# Fitting a minibinder to a Flavobacterium restriction endonuclease

How can a small protein cover an oily patch while accommodating the charges around it? This site on a Flavobacterium restriction endonuclease presents phenylalanine, leucine and methionine side chains, bordered by arginine, lysine and aspartate. All structures and outcomes here are computed, and none is measured.

Target sequence: MKSNIQAHLPKQIIVETSSENLYIVDYKKINGGDVEVLEDEPDVNYVHLKNAEGVCVCFTGFKDNALEIEAGFYSQQCECVVFPESCIETDWVLFIECKYSKDLKTASDVKNGYPKKMIDQVVESVKYFRGREIIGSNKRVNGILAIPTLMEEFSAFMFSPDLFLEILLQHKVKIRATNSAIIKSEKRITI

Starting binder: MKQEIVDKFYKKLDKKFEKLEKVLSKLGDDGKKEKKKLLKEFRREVNKDYKEAQKEEEEEKNQ

Structure prediction before any mutation:
Amino acid sequence: MKSNIQAHLPKQIIVETSSENLYIVDYKKINGGDVEVLEDEPDVNYVHLKNAEGVCVCFTGFKDNALEIEAGFYSQQCECVVFPESCIETDWVLFIECKYSKDLKTASDVKNGYPKKMIDQVVESVKYFRGREIIGSNKRVNGILAIPTLMEEFSAFMFSPDLFLEILLQHKVKIRATNSAIIKSEKRITI
Amino acid sequence: MKQEIVDKFYKKLDKKFEKLEKVLSKLGDDGKKEKKKLLKEFRREVNKDYKEAQKEEEEEKNQ
Repeated sequence: MKSNIQAHLPKQIIVETSSENLYIVDYKKINGGDVEVLEDEPDVNYVHLKNAEGVCVCFTGFKDNALEIEAGFYSQQCECVVFPESCIETDWVLFIECKYSKDLKTASDVKNGYPKKMIDQVVESVKYFRGREIIGSNKRVNGILAIPTLMEEFSAFMFSPDLFLEILLQHKVKIRATNSAIIKSEKRITI
Repeated sequence: MKQEIVDKFYKKLDKKFEKLEKVLSKLGDDGKKEKKKLLKEFRREVNKDYKEAQKEEEEEKNQ
């Protein structure tokens, strides 16, 4: 996976880490910076990857227009991808989309299209990675839809079963609305 | 409390999906009708679990 990203997306920077806690921040939404992975708890809201076993993982954050289809044409994209450093076909992959909303009603309001837009950004990123053979065409992957500004309140959000099952069964993406994940091994991540 | 309800739902879903995938992987191309029946039952069971999670959340609000 790492070498395929470097081959197809040569502008991507891949960060390797085995820290027991990983904090992902979308600084584009805060100060116009980049999506980053931090090993120490930041003073801003974050996505938390709990890595108590110290699994060595790779992180790559997407800048604007990172997923080029052809000159001047871009796929929709999530914020970042995380995967085990060894990343063989049986290893997990995690796609992360973030929004920094301060209001649960706004964040979960289907009429404003927040869940659909976030889902599309994850699914289109996965399709891009499959289309470039960065990951296998039949590889099941994980996606989290995060709103780090709504830490505890957001954890009660659940998608309708029909939407969740459509994405799981048709696109082989297990999605969840959460601000955290638990890395158990190269083979297992709990979202 | 709400996190516990959501986690319980996703644990049930994961178990059912793993079981479904195992059964589906054993069916060949000739098993299309059986696959459709299994997927329909899976969707029904997931929807039932979702409704149970919603009821559990509503009951806790009323305490």

The binder has two helices and 63 residues, so residues numbered above 63 belong to the target. Each round mutates the incumbent, the best design so far, and is compared with it.

## Round 1: lysine 2 to proline, lysine 51 to tyrosine

Q: What follows from mutating the N-terminal loop and second helix together?

A: Predicted affinity is about the same, and neither mutation is kept. Lys2 only grazes the target's Ala156, while Pro2, Lys51 and Tyr51 make no lasting target contact, so little seems to be at stake.

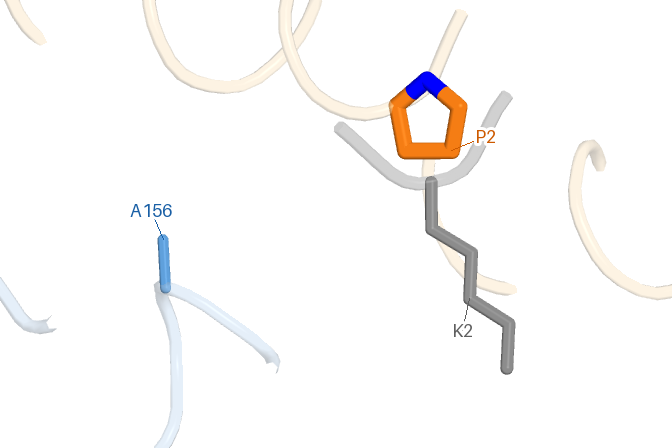
Lysine 2 to proline near Ala156, with the old side chain gray, the new one orange and target residues blue. In every panel, a dashed line is a polar contact in that particular model; the text goes by what most predictions agree on, which may be fewer bonds.

## Round 2: phenylalanine 9 to tyrosine

Q: What does a hydroxyl do on this first-helix ring?

A: Predicted binding hardly changes, and the incumbent stays. Either ring rests against the target's Met158, so the hydroxyl apparently adds little. The salt bridge to Arg176 passes from the binder's Asp7 to Asp14.

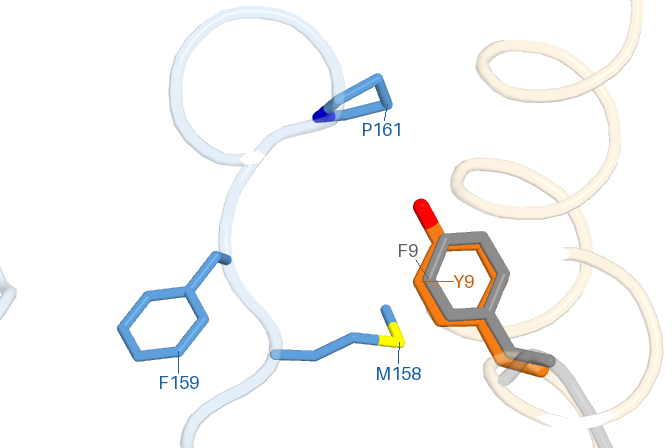
Phenylalanine 9 to tyrosine, with target Met158, Phe159 and Pro161.

## Round 3: aspartate 14 to glutamine, tyrosine 50 to valine

Q: How does the binder fare with one charge and one ring fewer?

A: It is predicted to bind more weakly, and both mutations are dropped. Asp14 pairs with the target's Lys174, and Tyr50 covers Met158, Ser160 and Pro161. The mutant cannot be placed reliably, and either loss could be responsible.

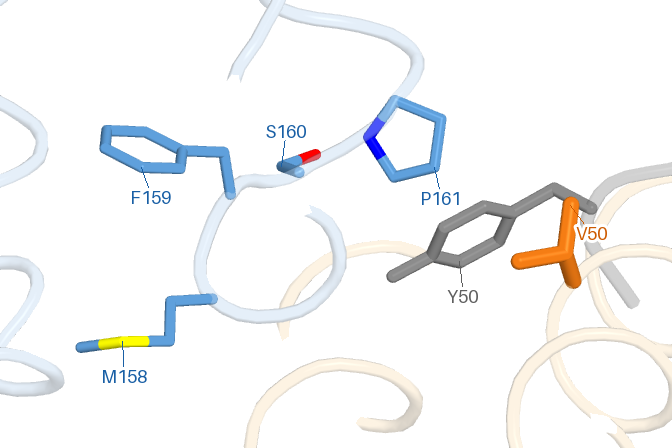
Tyrosine 50 to valine, with target Met158, Phe159, Ser160 and Pro161.

## Round 4: phenylalanine 42 to lysine

Q: What happens when a charge replaces this second-helix ring?

A: The mutation is expected to hurt and is discarded. Phe42 lies against the target's Leu165. The mutant's pose is uncertain, but a charged amine is plausibly a poor partner for leucine at this spot.

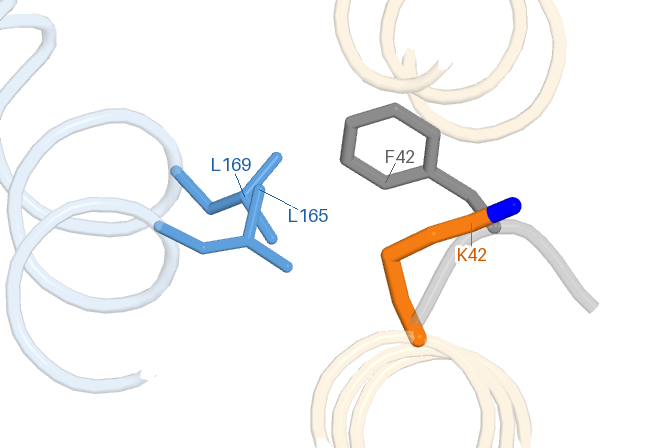
Phenylalanine 42 to lysine, with target Leu165 and Leu169.

## Round 5: arginine 43 to phenylalanine

Q: How does a ring do in place of the neighbouring charge?

A: Predicted affinity decreases sharply, so Arg43 stays. It leans on the target's Leu165, with acidic Asp162 and Glu166 nearby. No dependable pose emerges for Phe43, which may be too rigid and nonpolar for this border.

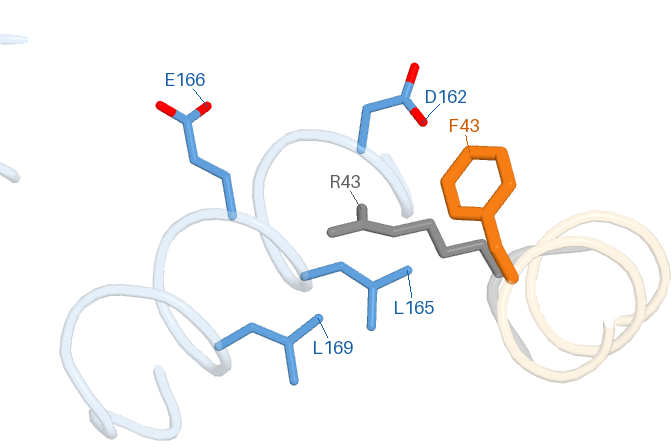
Arginine 43 to phenylalanine, with target Asp162, Leu165, Glu166 and Leu169.

## Round 6: arginine 43 to lysine

Q: What about a different positive side chain here?

A: Predicted affinity increases, and the Lys43 design becomes the incumbent. Lysine keeps arginine's contact with the target's Leu165 and adds Leu169, although the binder's Asn47 leaves Pro161. Its slimmer chain probably fits the leucines better while preserving the charge.

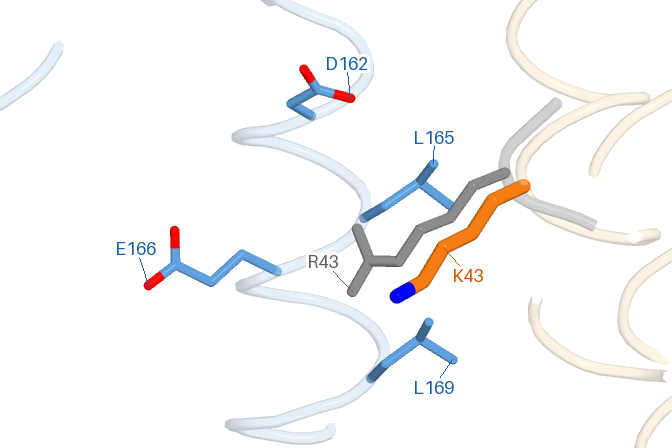
Arginine 43 to lysine, with target Asp162, Leu165, Glu166 and Leu169.

## Round 7: glutamate 21 to alanine

Q: What comes of trimming this first-helix acid to a methyl group?

A: The design is predicted to bind more weakly and is set aside. Glu21 lies along the target's Arg140 and forms a salt bridge with it, whereas alanine scarcely reaches it. The binder's Glu18 takes over the bridge, apparently without making up the loss.

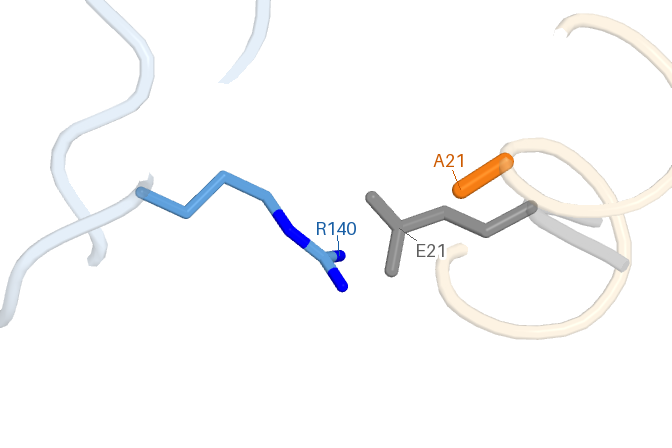
Glutamate 21 to alanine, with target Arg140.

## Round 8: tyrosine 10 to leucine

Q: How does an aliphatic side chain compare at this first-helix position?

A: Leucine is expected to hurt badly, so Tyr10 remains. Its ring sits against the target's Phe164 and Arg176. The mutant's placement is doubtful, but leucine lacks the reach and flat face that probably suit both partners.

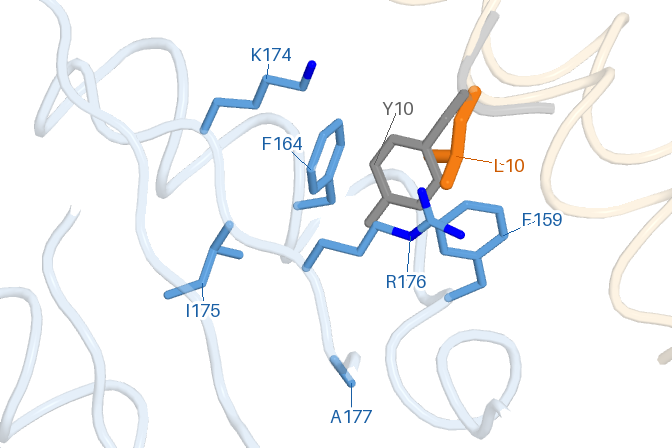
Tyrosine 10 to leucine, with target Phe159, Phe164, Lys174, Ile175, Arg176 and Ala177.

## Round 9: methionine 1 to isoleucine, glutamate 21 to tyrosine

Q: What results from changing the N-terminus and first helix together?

A: Predicted affinity decreases, and neither mutation is kept. Met1 touches the target's Met158 and Glu21 engages Arg140, but neither replacement holds a target contact. The binder's Val6 gains Ala156 and Glu18 bridges to Arg140. The cost cannot be assigned to either mutation alone.

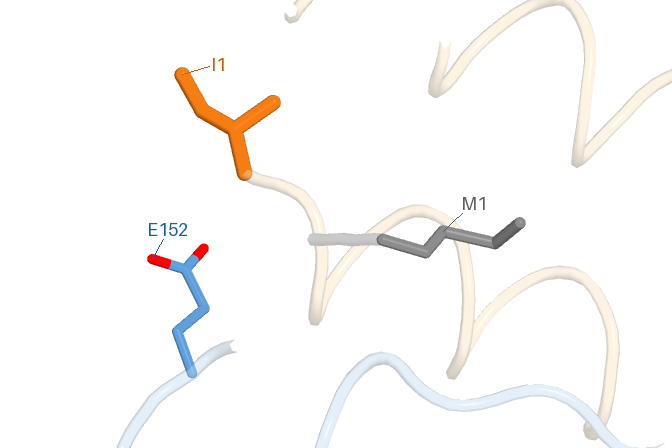
Methionine 1 to isoleucine near target Glu152, with the old binder laid onto the new pose.

## Round 10: tyrosine 50 to aspartate

Q: What does a short acid do at this second-helix position?

A: The binder is predicted to bind far more weakly, and the incumbent stands. Tyr50 covers the target's Met158 and Pro161. The mutant has no trustworthy pose, but aspartate would likely uncover these nonpolar groups and set a charge beside them.

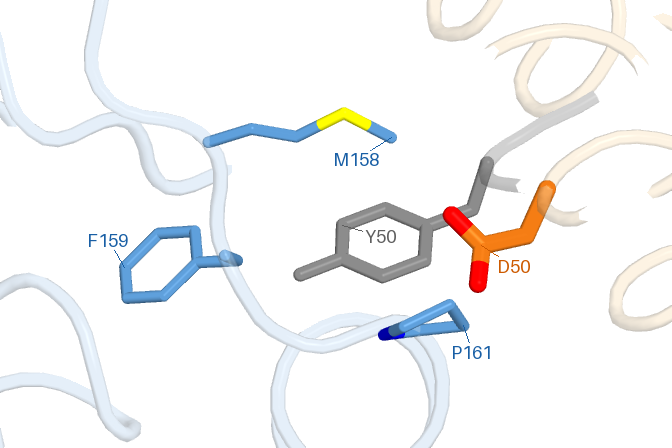
Tyrosine 50 to aspartate, with target Met158, Phe159 and Pro161.

## Round 11: valine 46 to threonine

Q: What follows from swapping a methyl for a hydroxyl in the second helix?

A: The swap is expected to hurt and is not kept. Both side chains touch the target's Leu165, while the binder's Glu21 loses its packing against Arg140. Since the shapes are similar, polarity beside the leucine is the likely cost.

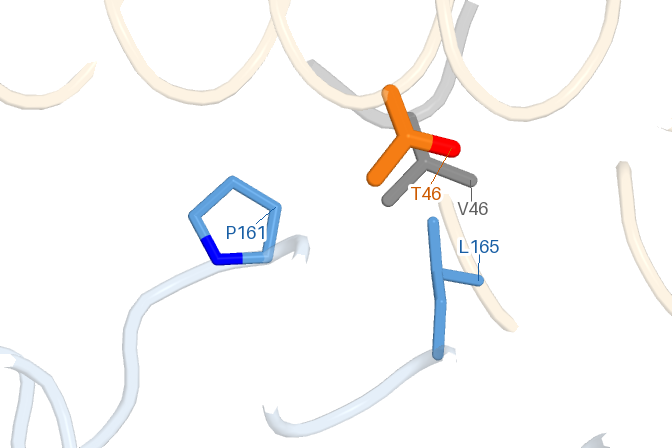
Valine 46 to threonine, with target Pro161 and Leu165.

## Round 12: phenylalanine 9 to alanine, glutamate 21 to leucine

Q: How do two aliphatic replacements in the first helix fare?

A: Predicted affinity decreases steeply, and both are dropped. Phe9 has no persistent target contact in this incumbent, while Glu21 pairs with the target's Arg140, as leucine cannot. The mutant's pose is unreliable, and the two effects cannot be separated.

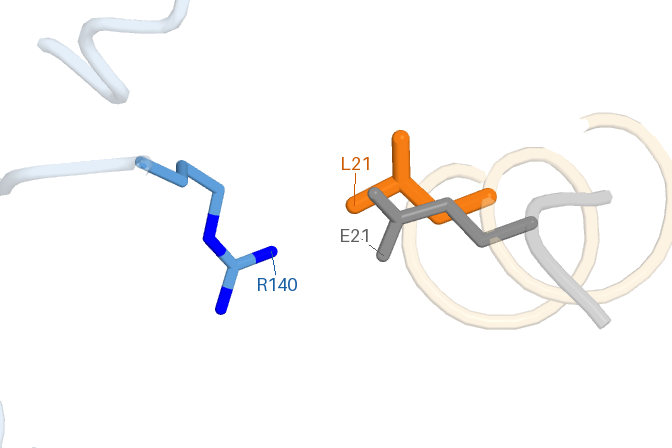
Glutamate 21 to leucine, with target Arg140.

## Round 13: phenylalanine 9 to tryptophan

Q: What does a larger ring system do here?

A: The design is predicted to bind far more tightly and becomes the incumbent. Where Phe9 makes no lasting contact, Trp9 reaches the target's Phe157 and Phe164. The binder's Val6 also gains Ala156, and Tyr10 gains Lys174. The indole probably fills space that phenylalanine and tyrosine leave open.

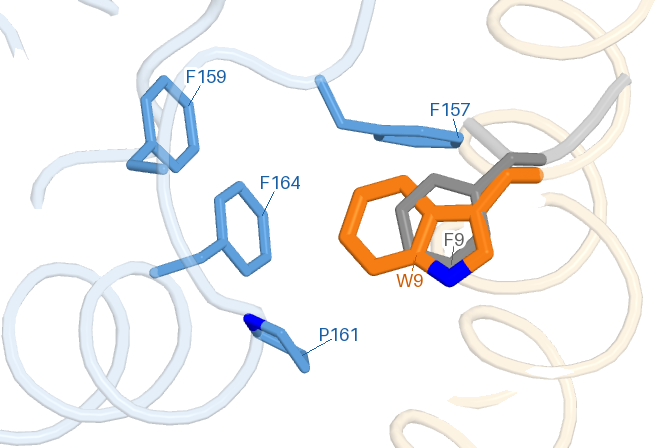
Phenylalanine 9 to tryptophan, with target Phe157, Phe159, Pro161 and Phe164.

## Round 14: isoleucine 5 to methionine

Q: What does an unbranched side chain do early in the first helix?

A: Predicted affinity decreases, so Ile5 stays. Neither residue holds a contact with the target, and the contacts leave this result unexplained.

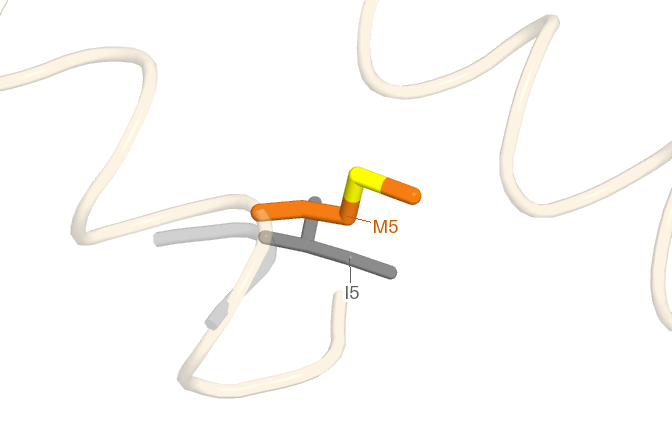
Isoleucine 5 to methionine, with no target residue close enough to draw.

## Round 15: glutamine 3 to lysine, asparagine 47 to lysine

Q: What comes of adding a positive charge to each helix?

A: The pair is expected to help, and both mutations enter the incumbent. Asn47 hydrogen-bonds to the target's Asp162, whereas Lys47 forms a salt bridge with it and lies against Leu165. Gln3 brushes Glu152, Ser155 and Arg176, while Lys3 sits near the like charge of Arg176.

The binder's Met1, Val6 and Trp9 gain contact with Met158, Trp9 and Tyr50 leave Phe157, and Tyr10 leaves Lys174. Lys47 looks the likelier contributor, but neither mutation is tested alone.

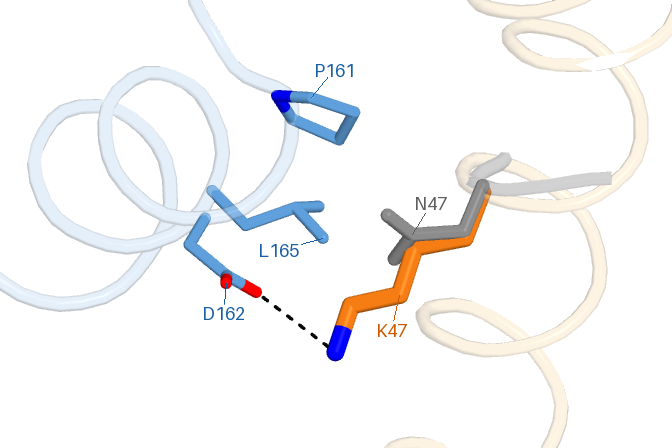
Asparagine 47 to lysine, with target Pro161, Asp162 and Leu165.

## Round 16: phenylalanine 17 to tyrosine, glutamate 21 to glutamine

Q: What do a hydroxyl and an amide do in the first helix?

A: Predicted affinity holds roughly steady, and the incumbent is retained. Tyr17, like Phe17, contacts the target's Arg140 and Leu168. Gln21 loses the salt bridge but still lies along Arg140. That contact may matter more than the charge, unless Tyr17 offsets a loss.

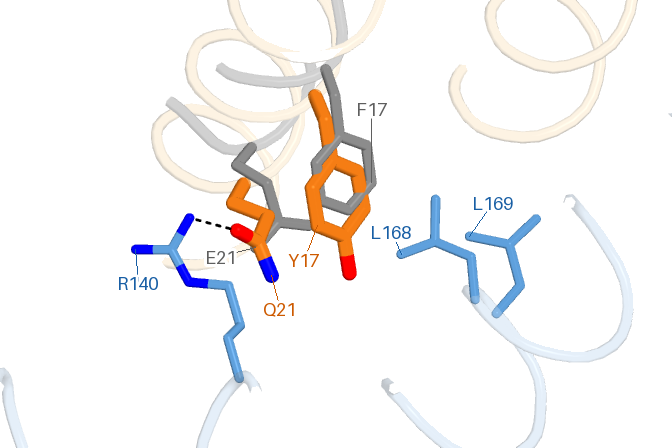
Phenylalanine 17 to tyrosine and glutamate 21 to glutamine, with target Arg140, Leu168 and Leu169.

## What this target wants

The best design comes from round 15 and carries Lys3, Trp9, Lys43 and Lys47. It is predicted to bind far more tightly than the starting binder, with a confidently modelled interface.

Final binder: MKKEIVDKWYKKLDKKFEKLEKVLSKLGDDGKKEKKKLLKEFKREVKKDYKEAQKEEEEEKNQ

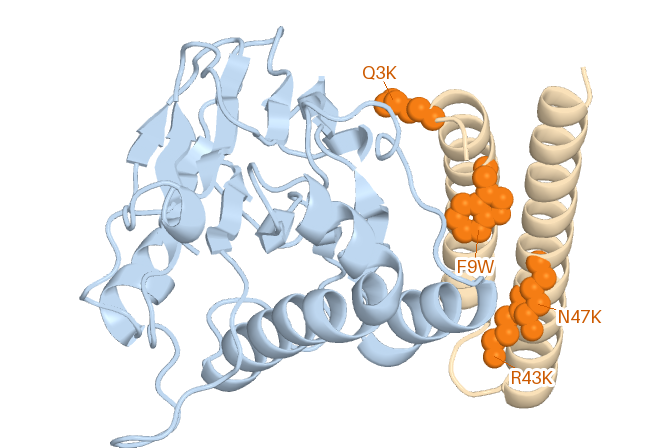
The final complex, with the target pale blue, the binder pale orange and side chains that differ from the start as orange spheres.

The predictions favor broad aromatics over the target's oily patch: Trp9 on Met158 and Phe164, Tyr10 on Phe164 and Arg176, and Tyr50 on Met158 and Pro161. Tyr10 also hydrogen-bonds to the backbone of Ile175. Nonpolar Phe42 and Val46 suit the target's Leu165, while Val6, Leu13 and Phe17 complete the cover.

At the rim, they favor long side chains with polar tips: Lys43 across the target's Leu165 and Leu169, probably Lys47 beside Asp162, and glutamate, or perhaps glutamine, at 21 along Arg140. The binder's Asp7 and Asp14 pair with Arg176 and Lys174, though neither is tested alone.

The changes to avoid, on these predictions, are shrinking the rings at binder positions 10 and 50, adding polarity at 42 or 46, putting phenylalanine at 43 or methionine at 5, and trimming 21 until it no longer reaches the target's Arg140.